# Designing a minibinder against UPF0102 protein A2341_10860

The target is the bacterial UPF0102 protein A2341_10860.

Target sequence: MRETTTRRGQRAESLAATYLEGLGYRIVARNFHARGGEIDIIAFDGEVLCFVEVRSRQGVKFGTPLETIDRRKIRRVATAARSYLEKLERPWPRMRFDAVGIVMSVPPNIELVRDAFEAG

Starting binder: MSRKEEIKERLEEIFERLKKEYEEEVKKGRNSFAFLYEWAYEQLKKEVRKDPELFNVEISYSTLVFAFYFYLKKGKDYLDKFVEYIVR

A model of the two together, with the target as the first chain:
Amino acid sequence: MRETTTRRGQRAESLAATYLEGLGYRIVARNFHARGGEIDIIAFDGEVLCFVEVRSRQGVKFGTPLETIDRRKIRRVATAARSYLEKLERPWPRMRFDAVGIVMSVPPNIELVRDAFEAG
Amino acid sequence: MSRKEEIKERLEEIFERLKKEYEEEVKKGRNSFAFLYEWAYEQLKKEVRKDPELFNVEISYSTLVFAFYFYLKKGKDYLDKFVEYIVR
Repeated sequence: MRETTTRRGQRAESLAATYLEGLGYRIVARNFHARGGEIDIIAFDGEVLCFVEVRSRQGVKFGTPLETIDRRKIRRVATAARSYLEKLERPWPRMRFDAVGIVMSVPPNIELVRDAFEAG
Repeated sequence: MSRKEEIKERLEEIFERLKKEYEEEVKKGRNSFAFLYEWAYEQLKKEVRKDPELFNVEISYSTLVFAFYFYLKKGKDYLDKFVEYIVR
């Protein structure tokens, strides 16, 4: 049965969540929506509050899923992160924007980039 | 002076200067959070690069941007608490 784009996105997010948990991340929210943006996964990597973007594609290899993160996407994730942080009402921990790229092969090829919004 | 006090003083100096500069951008109608984030990111990146030994803590530029944002909203008391959480 062929997966729809929405169902594939849900699988990619679940794979990312499992992968992150295997690295010791503690997931605290998924699919967080706010005005002006959304965040796929919110999780702690130790004391660092991470806002995680999940990118996936099928097994065609022109670049990696994480080769380019659009500045418009960065703005949307940061805007949603602000809304999440305002709800906490207490001093903020260290924060980071991470990205998980998934090539939906068998087995999936998963790559984590910590601090993914920092331009090199 | 302790390392915490040194960082508090330096961040207060930076944040007060950036606050005044940001207020000028707001007067021009640039008051969205998207603008604040991108603008402050570039300013704070420059400031950290001027003093890498002082800011040799594992603080991302995004952390500093949100610290600046909440400083604008909550003032110096927020900054003191922020430094206590970030510096051991």

Every structure and every change in binding described here is a computational prediction, unconfirmed by measurement.

## 1. What does S60T/Y85E do?

This pair ranks higher than the starting design and becomes the current lead. The binder's loop residue T60 keeps serine's hydrogen bond to the backbone of target M95, and its larger side chain also meets R96. In helix 4, Y85 rests on target P91, whereas E85 lies against P93 and forms a salt bridge with R90. Either mutation could supply the gain.

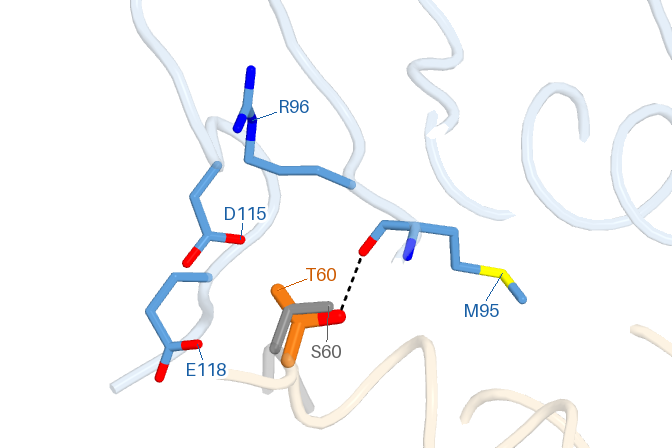
S60T near target M95, R96, D115 and E118, with the old side chain gray, the new one orange and the target's residues blue. Dashes in these pictures mark polar contacts in a single prediction; the text follows the consensus of the predictions, so the two can differ.

## 2. How does F33I/Y69N fare?

It is predicted to bind far worse. In the lead, F33 in helix 2 covers target A78, T79 and R82, while Y69 in helix 3 leans on R82 and hydrogen-bonds to E86. The variant cannot be placed reliably, but losing both rings plausibly leaves this target helix poorly covered.

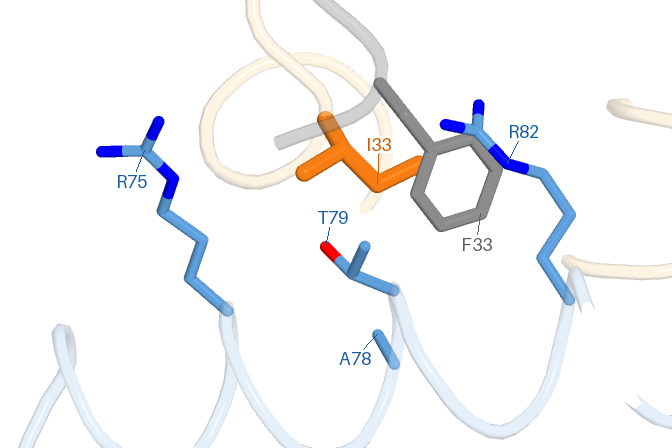
F33I beside target R75, A78, T79 and R82.

## 3. What comes of E58D/Y69Q/F82M?

Predicted affinity falls sharply. The lead's loop residue E58 makes a backbone hydrogen bond with target R94, and its F82, in helix 4, rests on target P93. These change along with the Y69 ring, and without a trustworthy model the blame cannot be divided.

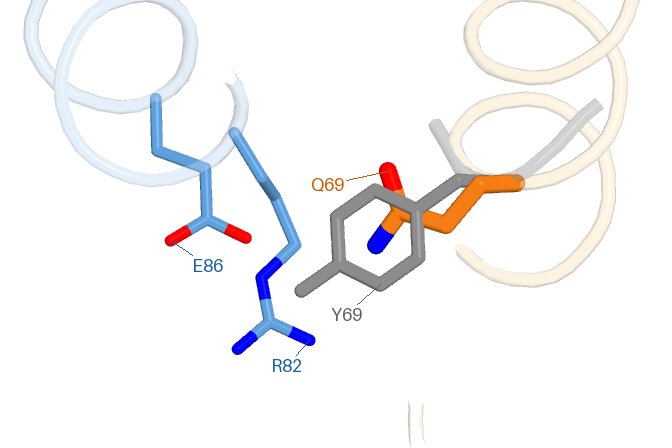
Y69Q beside target R82 and E86.

## 4. Where does Y37R/E58L/F70P rank?

Far lower, with its position on the target unresolved. The lead's Y37, in helix 2, contacts target A78, and its F70 covers L85 and E86. Proline lacks a backbone amide hydrogen, so F70P may distort helix 3 as well as remove a ring.

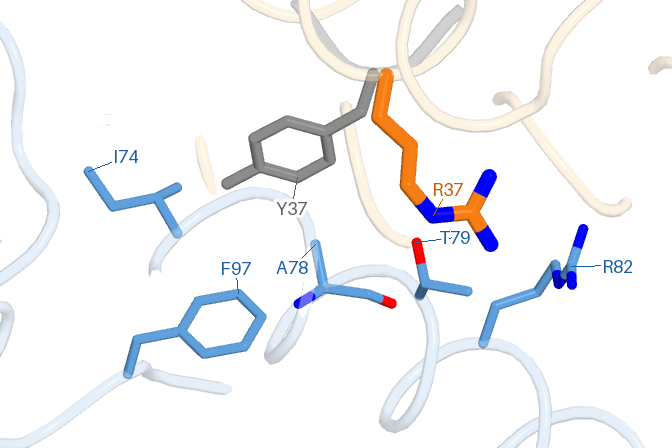
Y37R laid onto the earlier design's pose, near target I74, A78, T79, R82 and F97.

## 5. What about F33I/R49F/F66M?

These mutations are expected to hurt badly, and no dependable complex emerges. Binder R49 has no lasting target contact, but F66 in helix 3 nestles among target A78, A81, R82, L85, M95 and F97. Flexible methionine may fill that largely hydrophobic pocket less well, though F33I could also explain the loss.

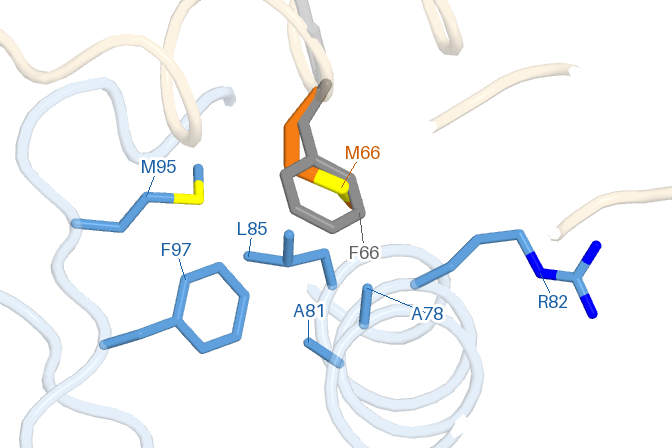
F66M laid onto the earlier design's pose, among target A78, A81, R82, L85, M95 and F97.

## 6. What is the effect of Y69S/E85L?

The pair ranks lower. Binder S69 hydrogen-bonds to target R82 but gives up tyrosine's packing there and its bond to E86. Binder L85 sits against target P91 and P93, yet cannot pair with the charge of R90. The new contacts apparently fail to repay the old ones.

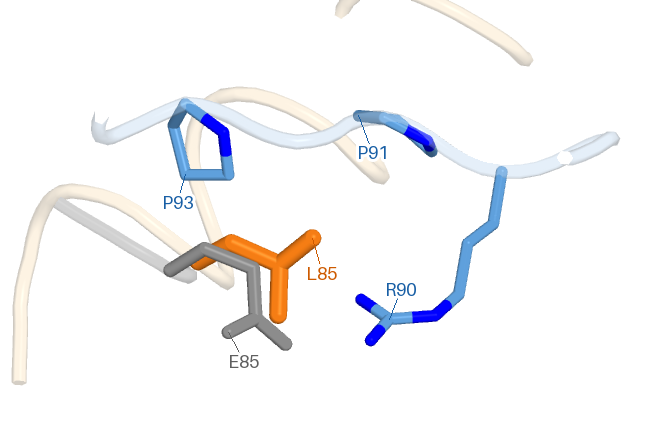
E85L near target R90, P91 and P93.

## 7. How does F33L/E85K/I86M compare?

It is predicted to bind much worse, and its placement is uncertain. The lead's I86, in helix 4, touches target P93 and bonds through its backbone to R94. Besides altering that residue and removing the F33 ring, the variant puts a positive charge where glutamate pairs with target R90, which could be repulsive.

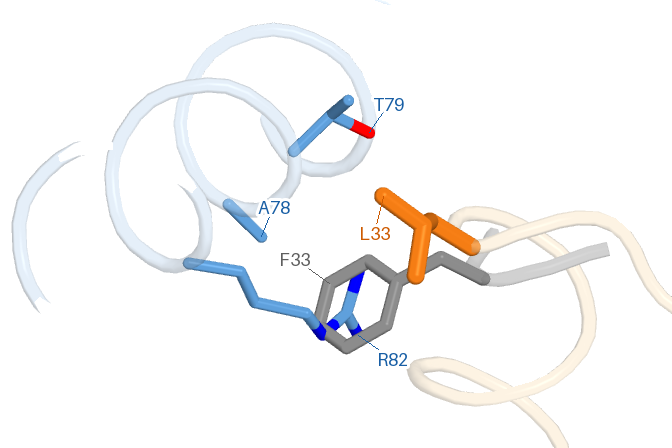
F33L beside target A78, T79 and R82.

## 8. What happens with K45R/T60A/F82M?

Predicted affinity drops steeply. Binder K45, in helix 2, only grazes target A119 and G120, and R45 holds no lasting contact. A60 still meets target R96 but has no hydroxyl for the M95 backbone. M82 shifts from target P93 to W92, and binder E85 also leaves P93, suggesting that helix 4 sits less well on this loop.

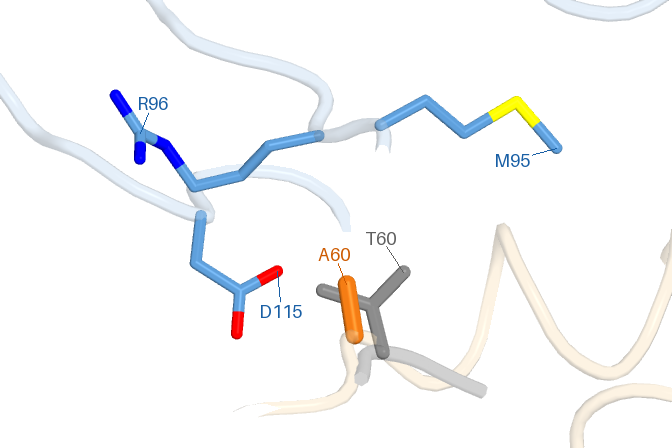
T60A near target M95, R96 and D115.

## 9. What does E42K/E58G/T63S bring?

It ranks higher and takes over as the current lead. In helix 2, K42 drops glutamate's faint contact with target A119, while G58 merely brushes target R94. In helix 3, S63 stays against target M95 but moves its hydrogen bond from that residue's backbone to the backbone of P93.

Binder I59, F82 and E85 gain contacts with target P93, P91 and R90, respectively, although Y69 loses its bond to E86. The smaller residues may let the binder settle against the target loop, but none is tested alone.

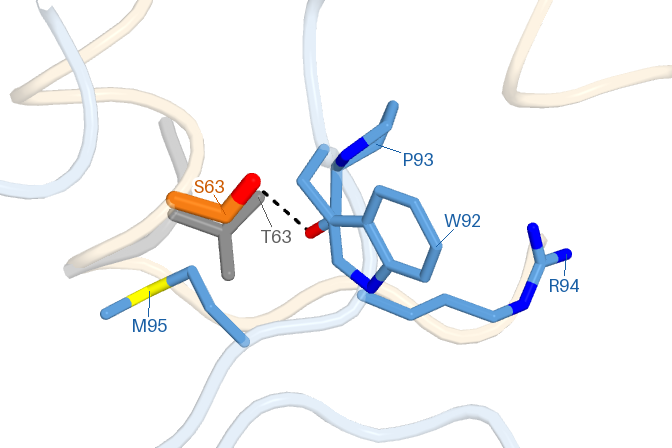
T63S beside target W92, P93, R94 and M95.

## 10. How does A34D/I59Y turn out?

It is expected to hurt. In helix 2, D34 keeps alanine's contact with target R75 and adds a salt bridge. However, loop residue Y59 loses isoleucine's contact with target P93, and binder V57 loses a backbone bond to R94. A looser hold on the loop may outweigh the new charge pair.

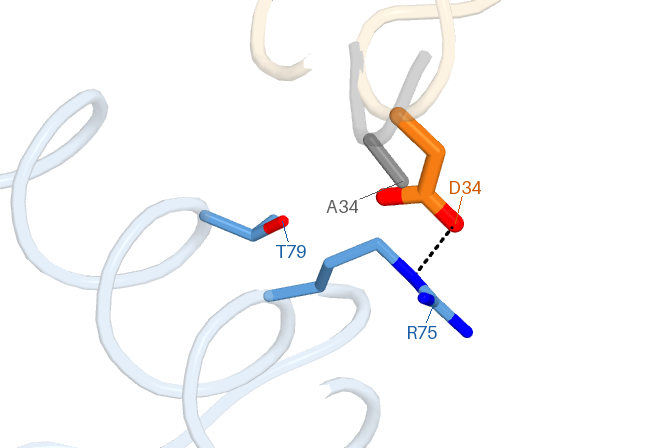
A34D near target R75 and T79.

## 11. What follows from E9K/S62D?

Predicted affinity rises, making this the current lead. Position 9, in helix 1, has no lasting target contact either way. In helix 3, D62 keeps serine's contact with target F97, reaches E118 and A119, and hydrogen-bonds to the backbone of A119 and G120. Binder Y37 and Y41 gain contacts with this tail too, while T60 loses its bond to target M95.

Aspartate is a good acceptor for backbone amides, so securing the tail is a plausible explanation, though E9K may contribute.

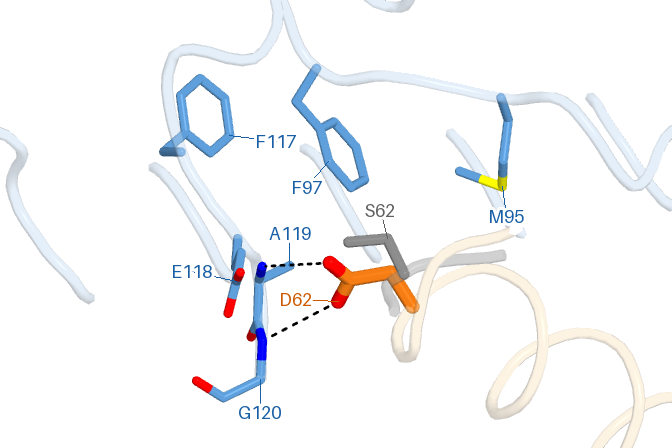
S62D among target M95, F97, F117, E118, A119 and G120.

## 12. What does T60S/D62S change?

Restoring both serines ranks far lower. Binder S60 regains the bond to target M95, but S62 keeps only the F97 contact. Binder Y37 and Y41 let go of target G120, and Y41 loses its hydrogen bond to E118. K9 is still present, which supports the idea that the tail contacts matter more.

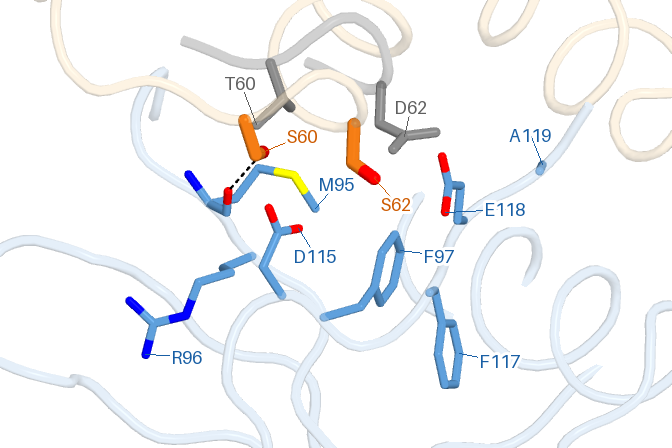
D62S and T60S near target M95, R96, F97, D115, F117, E118 and A119.

## 13. How does Y78V/I86M perform?

It is predicted to bind far worse. In helix 4, V78 meets target W92 instead of P91, while M86 loses isoleucine's P93 contact and the backbone bond to R94. Binder Y37 also leaves the target's tail, and D62 approaches the like-charged target D115, hinting at a wider shift.

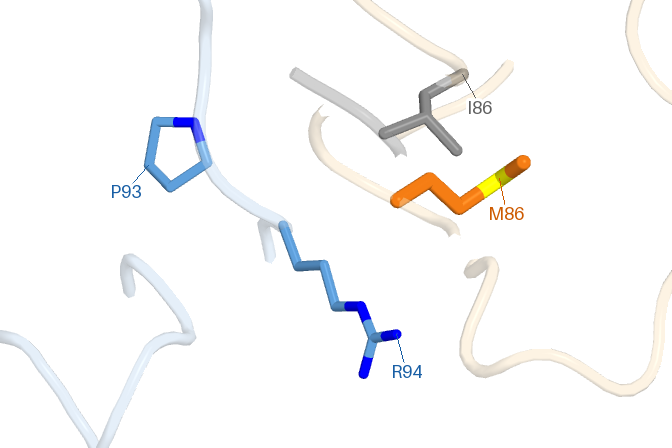
I86M beside target P93 and R94.

## 14. Where does D62Y/E85Q land?

Lower than the lead. Binder Y62 lies against target M95 and R96 and hydrogen-bonds to D115, abandoning aspartate's bonds to the tail. Q85 still hydrogen-bonds to target R90, but a neutral amide cannot form a salt bridge. Either loss could account for the decline.

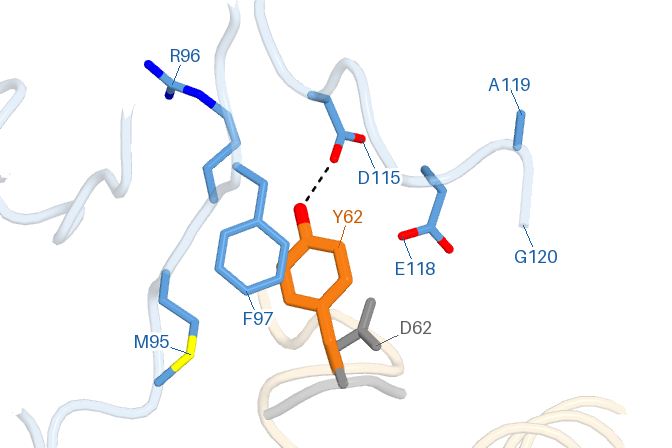
D62Y among target M95, R96, F97, D115, E118, A119 and G120.

## 15. What is the result of E38A/V87A?

Predicted affinity is about unchanged, so the lead stays. A38, in helix 2, gives up the salt bridge with target R75, while loop position 87 has no lasting target contact before or after. That charge pair seems dispensable.

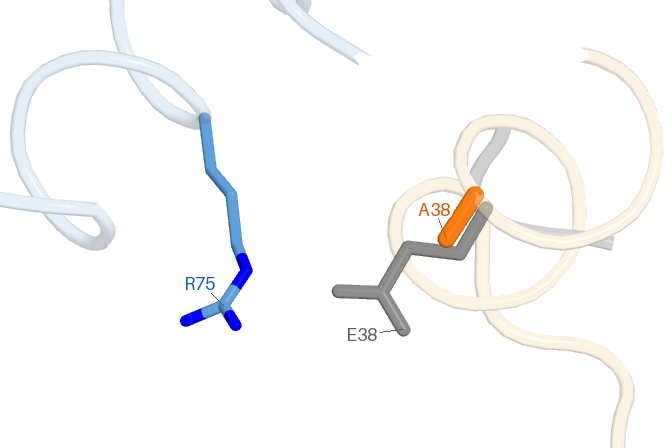
E38A beside target R75.

## 16. What does F33Y/F70L do?

The pair is expected to hurt greatly and yields no reliable placement. The lead's F33 contacts target T79 and R82, and its F70 spans R82, L85 and E86. An added hydroxyl may fit poorly at 33, or leucine may cover too little at 70.

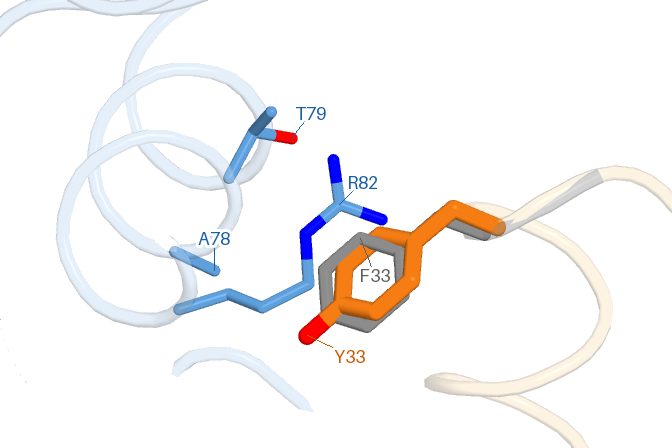
F33Y laid onto the earlier design's pose, beside target A78, T79 and R82.

## 17. How does A34G/K73Y fare?

It ranks about level, and the lead is kept. Binder G34, like alanine, only skims target R75. Y73, in helix 3, loses lysine's salt bridge with target E86 and finds no lasting replacement. Binder D62 also loses its bond to target A119, so that bond alone seems nonessential.

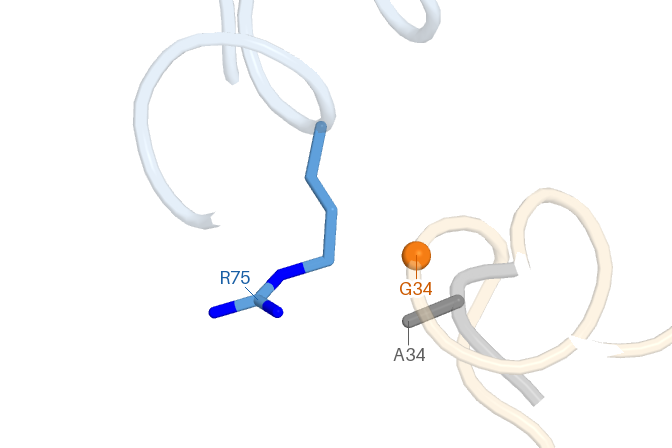
A34G beside target R75.

## What does this target want from a binder?

The best design is the lead from round 11, carrying E9K/E42K/E58G/S60T/S62D/T63S/Y85E. It ranks far higher than the start, and its interface is predicted with confidence.

Final binder: MSRKEEIKKRLEEIFERLKKEYEEEVKKGRNSFAFLYEWAYKQLKKEVRKDPELFNVGITYDSLVFAFYFYLKKGKDYLDKFVEEIVR

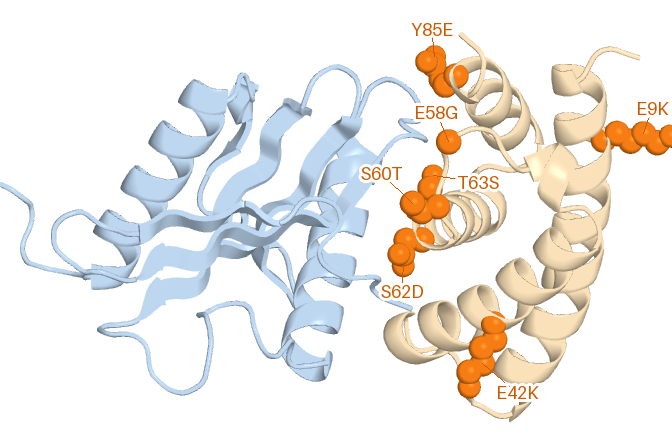
The whole final complex, with the target pale blue, the binder pale orange and side chains that differ from the start as orange spheres.

The predictions favor keeping aromatic side chains against the target helix from A78 to E86: binder F33, Y37, Y69 and F70, with F66 reaching through to target M95 and F97. Every variant replacing one of these ranks lower, although each carries other mutations too.

Along the target loop from R90 to R94, they favor a glutamate at binder 85 to pair with R90, and hydrophobic contact with the prolines from I59, Y78, F82 and I86. Small residues, G58 and S63, appear to suit this region. At the target's tail, they favor aspartate at binder 62 to bond with the backbone, supported by Y37 and Y41.

The changes to avoid, on these predictions, are giving up the acids at binder 62 and 85, substituting methionine at 82 or 86, and putting proline into helix 3. Salt bridges are not equally valuable: designs without those to target R75 or E86 rank about the same as the lead.